Minibinder design against Bordetella parapertussis YbeY

The target is the endoribonuclease YbeY from Bordetella parapertussis. Its site consists of an exposed strand rich in aromatic residues, together with neighbouring helices and a cluster of histidines. The structures here are computed, and every statement about binding is inferred from them rather than measured.

Target sequence: MATELSLSVQYGVADARLPRWRLRRWVQYALAGAAGDGHAGLAGAELGLRLVGLAEGRRLNREFRGRDYATNVLTFEYGTGPDGVARGDIVVCVPVLAREAREQRKTLLDHAAHLTVHGTLHALGYDHIKAGEARRMEALETVVLARMGIADPYLAA

Starting minibinder, 65 residues: MNFSKIVKSPSLEEFKELFLKAYEEVKKRVESDDEFLKVEFVELKKDENGTEYYEARLVKARIWV

Computed backbone of the complex, before any changes:
Amino acid sequence: MATELSLSVQYGVADARLPRWRLRRWVQYALAGAAGDGHAGLAGAELGLRLVGLAEGRRLNREFRGRDYATNVLTFEYGTGPDGVARGDIVVCVPVLAREAREQRKTLLDHAAHLTVHGTLHALGYDHIKAGEARRMEALETVVLARMGIADPYLAA
Amino acid sequence: MNFSKIVKSPSLEEFKELFLKAYEEVKKRVESDDEFLKVEFVELKKDENGTEYYEARLVKARIWV
């Protein structure tokens, strides 16, 4: 069953490679994967996705995590309300994403898809701190990406 | 599960009292550096009969990378 999605995309920086329809597709694939993994029963998801540059990315990471550098993705999980709707915000730093894609020899789109799926799963409450939970989350990310024809991001070269 | 409180009242004075109580209850549940209290909304709404009431949702939010 498809989870109802309300996605607000905010462009703190513009990038023609990352139009709203593409970002929405990646989020929808992540929601479908989560539903099949045991998040069945969500009535919906209300998510914000903001694309930022280095300055805003650094500022947000400093403010919320005490780390004075821009990170690739920053996710705020607000939980699932009594209406059955999960809520969260995902912040993707485009310059960091682009640099990492080059360093890892991935296309920008493949790496952006991974970070978007990763952030979406966190917004739904997936945890990657304990090893068992991390394996479950990474396995789901891999399955979701494979459905889009994207290689397993966790395999070493 | 996440922790949240919803408060509702047609009375502003009662709403303020309920809001402060809910705020303290959520604040007590913020236990680590990756959590924070978020007031998701504070709104004046109408029920199906047109009666106005105040509603707020307060949550313990969590941060991920």

The binder's third strand pairs with the target strand through backbone hydrogen bonds, from binder R62 to target E77 and from binder W64 to target T75. W64 also hydrogen-bonds to E77 and rests against target H122, D127, H128 and I129. Binder F36 and I63 cover target F64 and F76, while binder K38 and A61 meet target Y78. Each mutant is made from, and compared with, the incumbent, the best design so far.

E40V with I63V is expected to help. Binder V63 keeps the isoleucine's contacts with target F64, R65 and F76 despite having one carbon fewer, and position 40, on the binder's second strand, still only grazes target Y78 and R87. The gains appear elsewhere: binder F36 now reaches Y78, and binder R57 hydrogen-bonds to its backbone. The smaller side chains may let the sheet settle closer, though neither mutation is isolated. Both are carried forward.

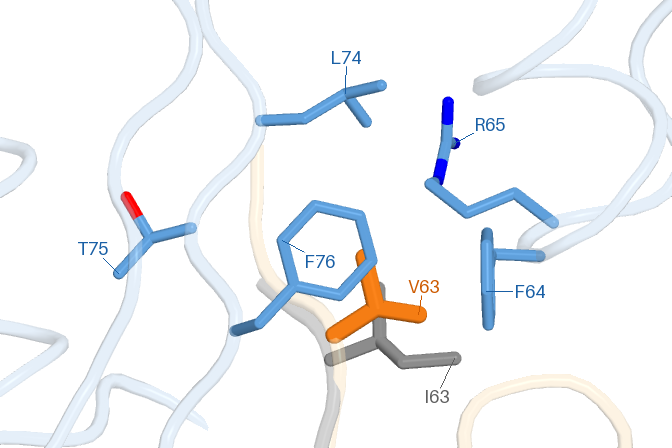
Binder I63V, with the old side chain in gray, the new one in orange, and target F64, R65, L74, T75 and F76 in blue. Dashes in these pictures mark polar contacts in a single prediction; the text goes by what most predictions agree on, which may be fewer bonds.

Predicted affinity falls sharply with K38Y and V65Q. In the incumbent, binder K38 lies against target Y78, while the terminal V65 touches target R65 and hydrogen-bonds through its backbone to target H118. The mutant cannot be placed reliably on the target, so it is unclear whether the bulky ring or the more polar terminus is responsible.

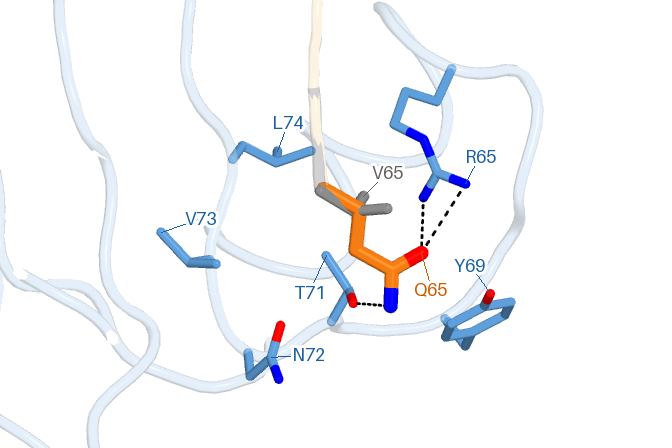
Binder V65Q near target R65, T71, V73 and L74.

The I6W, D33I, K38W mutant is expected to be a much weaker binder. Beforehand, binder I6 on the first strand meets target P82, binder loop residue D33 skims target F64 and R65, and K38 meets target Y78. No dependable binding mode emerges afterwards. Two tryptophans may be more than these surfaces can accommodate.

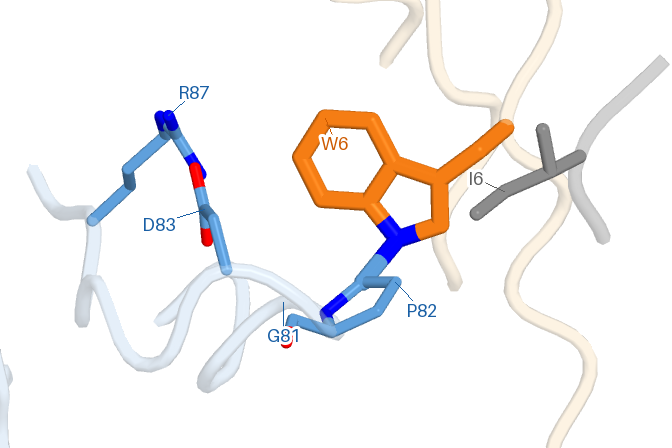
Binder I6W beside target G81, P82, D83 and R87.

Together, K38R, V40I and R62N are predicted to be deleterious. Binder R38 and I40 both lean on target Y78, and binder N62 retains the strand pairing with target E77 while adding a hydrogen bond to it. These contacts look no poorer than before and do not explain the result.

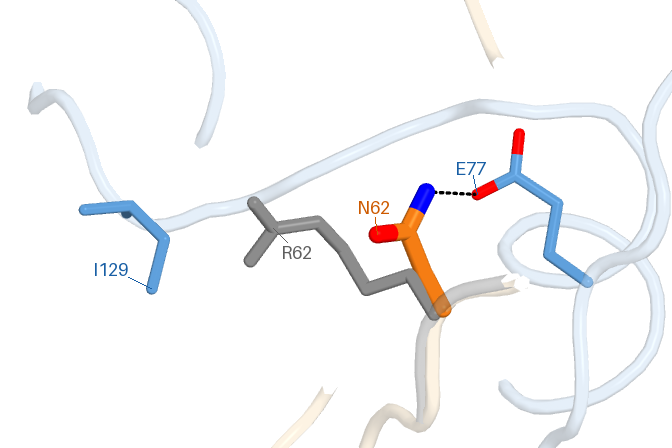
Binder R62N with target E77 and I129.

With K38I and V63L, predicted binding is reduced. Binder L63 keeps the valine's partners, but I38 loses target Y78. Binder F36 also leaves target F64 and F76, and binder I6 leaves target P82. Instead, binder L37 meets F64, and binder V39 and F41 meet Y78. This suggests that the sheet shifts into a less favorable position.

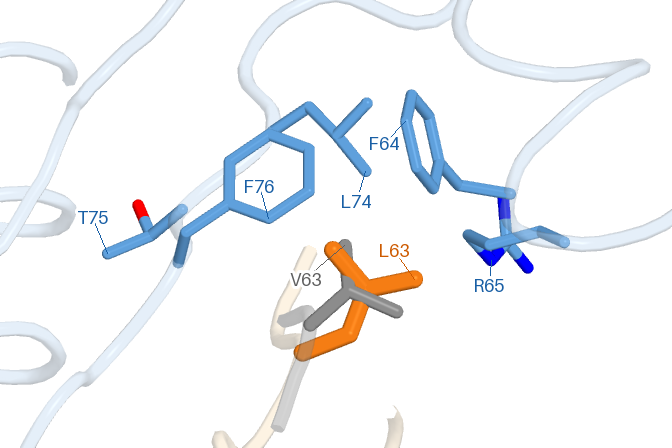
Binder V63L among target F64, R65 and F76.

Combining V63F and W64S is expected to hurt. Binder F63 touches the same target residues as valine. Binder S64 preserves the backbone bond to target T75 and contact with H122, but loses the hydrogen bond to E77 and the packing against D127, H128 and I129. Losing the broad indole ring is a plausible cost, apparently not repaid by a new salt bridge from binder R62 to target D127.

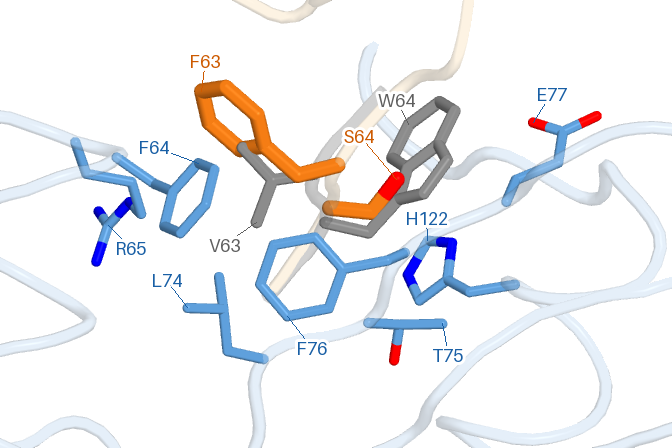
Binder V63F and W64S with target F64, F76, E77 and H122.

F36H plus R62K is predicted to be strongly deleterious. Binder F36 had spanned target F64, F76 and Y78, and binder R62 had paired with target E77; the mutant's placement is too uncertain to read. Since lysine keeps the charge and can make the same backbone bond, suspicion falls more on the polar histidine in an aromatic patch, but the pair does not separate them.

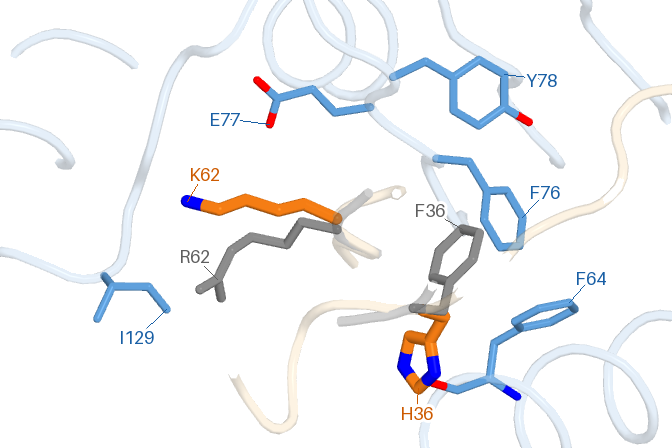
Binder F36H and R62K with target F64, F76, E77 and Y78.

For D33Q, V40T and V59H, predicted affinity falls steeply. Binder Q33 gives up a marginal contact with target F64 and R65. Binder T40 now rests on target Y78, and H59 touches that ring as V59 did, but binder R57 loses its hydrogen bond to the Y78 backbone. More polar neighbours may suit the tyrosine ring less well than valines, even when contact persists.

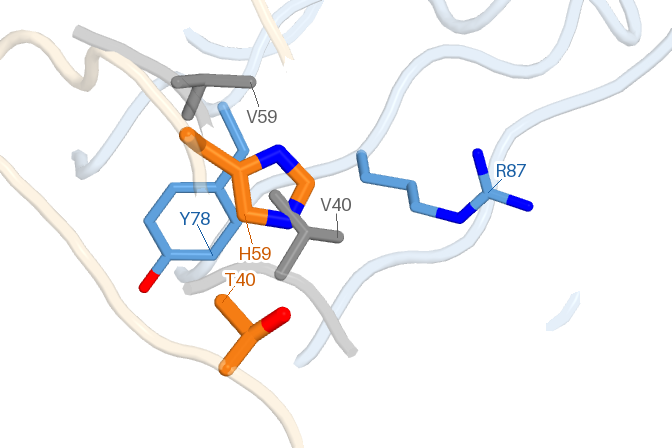
Binder V59H and V40T beside target Y78 and R87.

A mutant carrying F36K and R57Y is expected to be a far weaker binder. Binder K36 retains target F64 but loses F76 and Y78. Binder Y57 trades the hydrogen bond to target Y78's backbone for one to T80's, lies on G81 and P82, and removes a positive charge near target R87. That exchange looks reasonable, so lost aromatic packing at binder position 36 is the likelier cause.

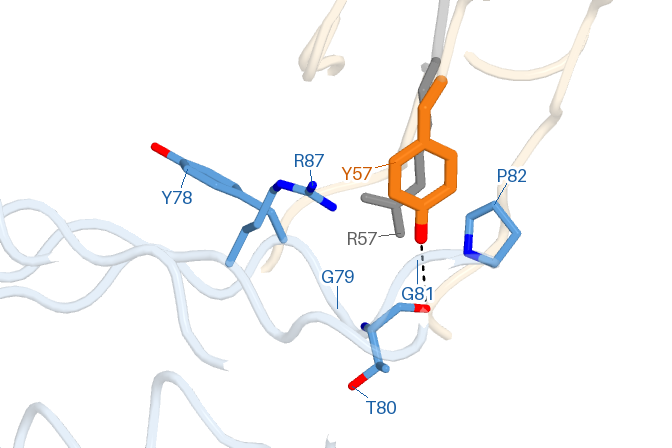
Binder R57Y along target Y78 to P82, with R87.

V59A and V63M are expected to hurt as a pair. Binder A59 hardly reaches target Y78, which valine had covered. Binder M63 still meets target F64, R65 and F76, but binder F36 loses F64. The alanine may leave a gap, and the longer methionine may displace its aromatic neighbour.

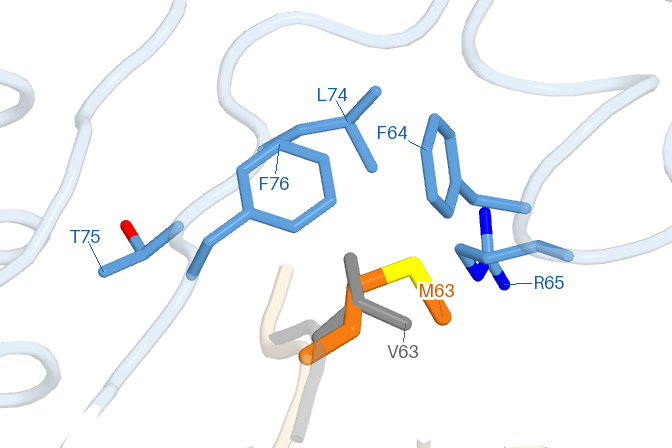
Binder V63M against target F64, R65 and F76.

Predicted binding is greatly reduced by V40A with A61V. Binder V40 had only brushed target Y78 and R87, whereas binder A61 sat against Y78, just before the paired stretch of strand. The mutant has no trustworthy docked structure. One possibility is that a branched side chain at 61 holds the two strands apart.

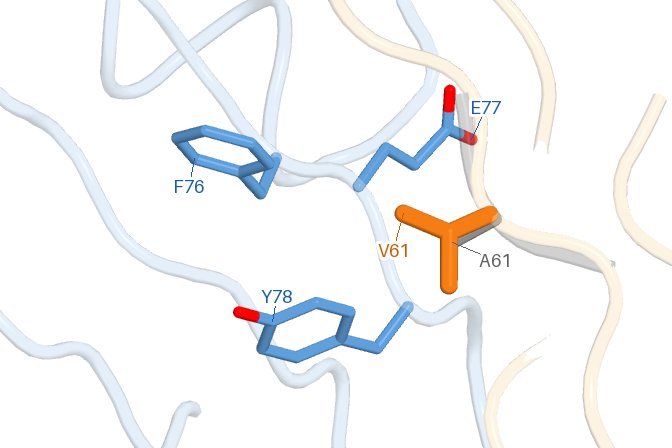
Binder A61V next to target F76, E77 and Y78.

K38F, R62H and V65T are together predicted to be highly deleterious. The original binder residues contact target Y78, E77 and R65, respectively, and the new contacts cannot be assigned with confidence. This echoes the tyrosine and tryptophan mutants at binder position 38, suggesting that a ring fits poorly there, although each has accompanying mutations.

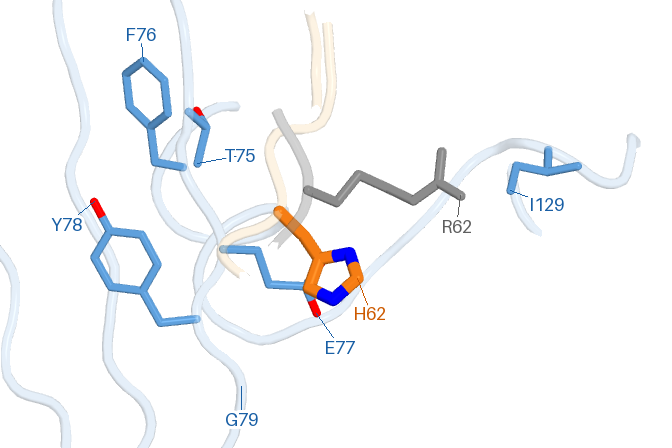
Binder R62H, overlaid on the incumbent's pose, with target T75 to G79 and I129.

With V59Y and A61M, predicted affinity falls a long way. Both mutations enlarge small side chains on the binder's third strand that sat against target Y78. Crowding around that ring is a reasonable guess, but no reliable complex is available to confirm it.

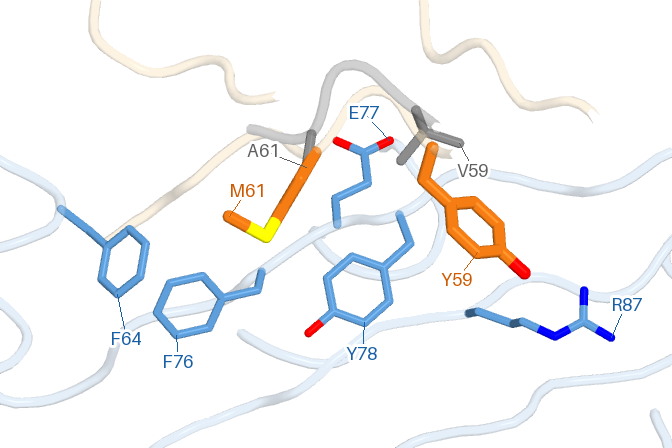
Binder A61M and V59Y near target F76, E77, Y78 and R87.

The N2Y, R62L mutant is expected to be a weaker binder. Binder N2, in the N-terminal loop, had only skimmed target E77, Y78 and G79; tyrosine rests on G79 and hydrogen-bonds to the target T80 backbone. Binder L62 keeps the strand pairing and adds packing on E77. The added contacts do not account for the loss, though removing a positive charge near acidic E77 could matter.

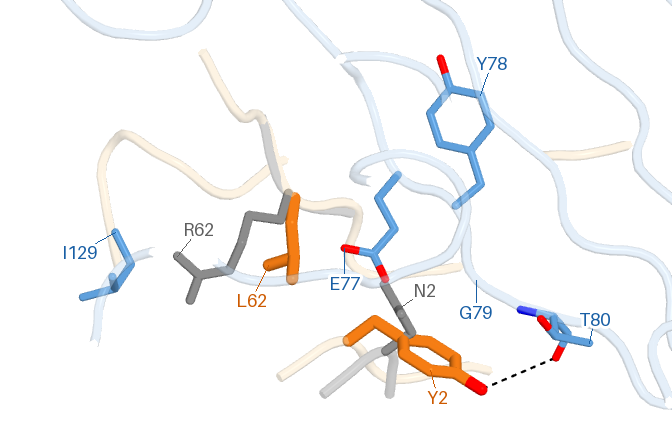
Binder R62L and N2Y with target E77, G79, T80 and I129.

N2L with F41Y is predicted to be strongly beneficial. Binder L2 lies against target E77, Y78 and G79, where asparagine made only glancing contact. On the binder's second strand, Y41 just reaches target R87, whereas phenylalanine had no consistent partner. A nonpolar cover over the target strand seems the larger change, but the credit cannot be divided. This mutant becomes the incumbent.

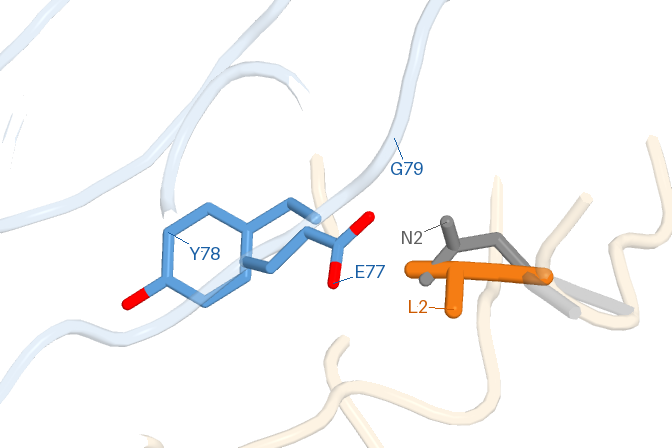
Binder N2L beside target E77, Y78 and G79.

Predicted affinity rises with E43R, R57F and K60V. Binder position 43, previously without a steady partner, now forms a salt bridge with target D83, although its arginine is also near target R87. Binder F57 gives up the hydrogen bond to target Y78's backbone, but removes a like charge near R87 and extends its packing from G81 to T80 and P82 as well. A flat ring plausibly suits this glycine and proline surface. Binder position 60 makes no lasting contact before or after. All three mutations are kept, with their separate effects unknown.

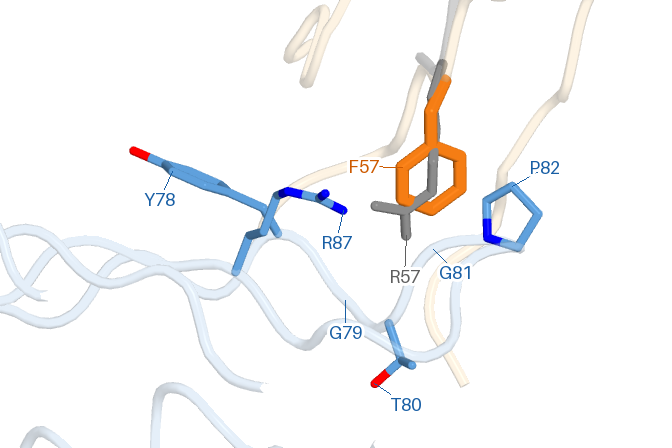
Binder R57F with target T80, G81, P82 and R87.

The best design overall carries N2L, E40V, F41Y, E43R, R57F, K60V and I63V, and its predicted binding is greatly improved over the start. In its confidently modelled interface, binder V40 and Y41 both rest against target R87, and the backbone of binder V65 hydrogen-bonds to target H118, H122 and H128.

Final sequence: MLFSKIVKSPSLEEFKELFLKAYEEVKKRVESDDEFLKVVYVRLKKDENGTEYYEAFLVVARVWV

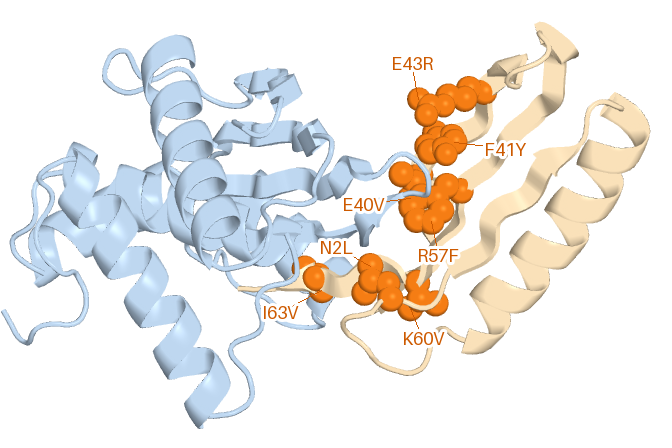
The whole final complex, with the target in pale blue, the binder in pale orange, and side chains that differ from the start as orange spheres.

The predictions favor a binder that pairs its backbone at positions 62 and 64 with target E77 and T75, then covers the surrounding surface with nonpolar side chains of closely matched size. That means phenylalanine at binder position 36 for target F64, F76 and Y78, tryptophan at 64 beside the target histidines, and compact residues at 59, 61 and 63, namely valine, alanine and valine. Toward the edges, the favored design has leucine at 2 over the target strand, valine at 40 and tyrosine at 41 by target R87, phenylalanine at 57 on target T80 to P82, and arginine at 43 opposite target D83.

The predictions disfavor polar replacements for binder F36, a small residue in place of W64, rings at 38, added bulk at 61 or 63, and either shrinking or enlarging V59. Every mutant that replaces binder K38 or R62 also loses predicted affinity, even when the charge is preserved, so both are best retained. Because the mutations always come in groups, these preferences for individual positions remain inferences.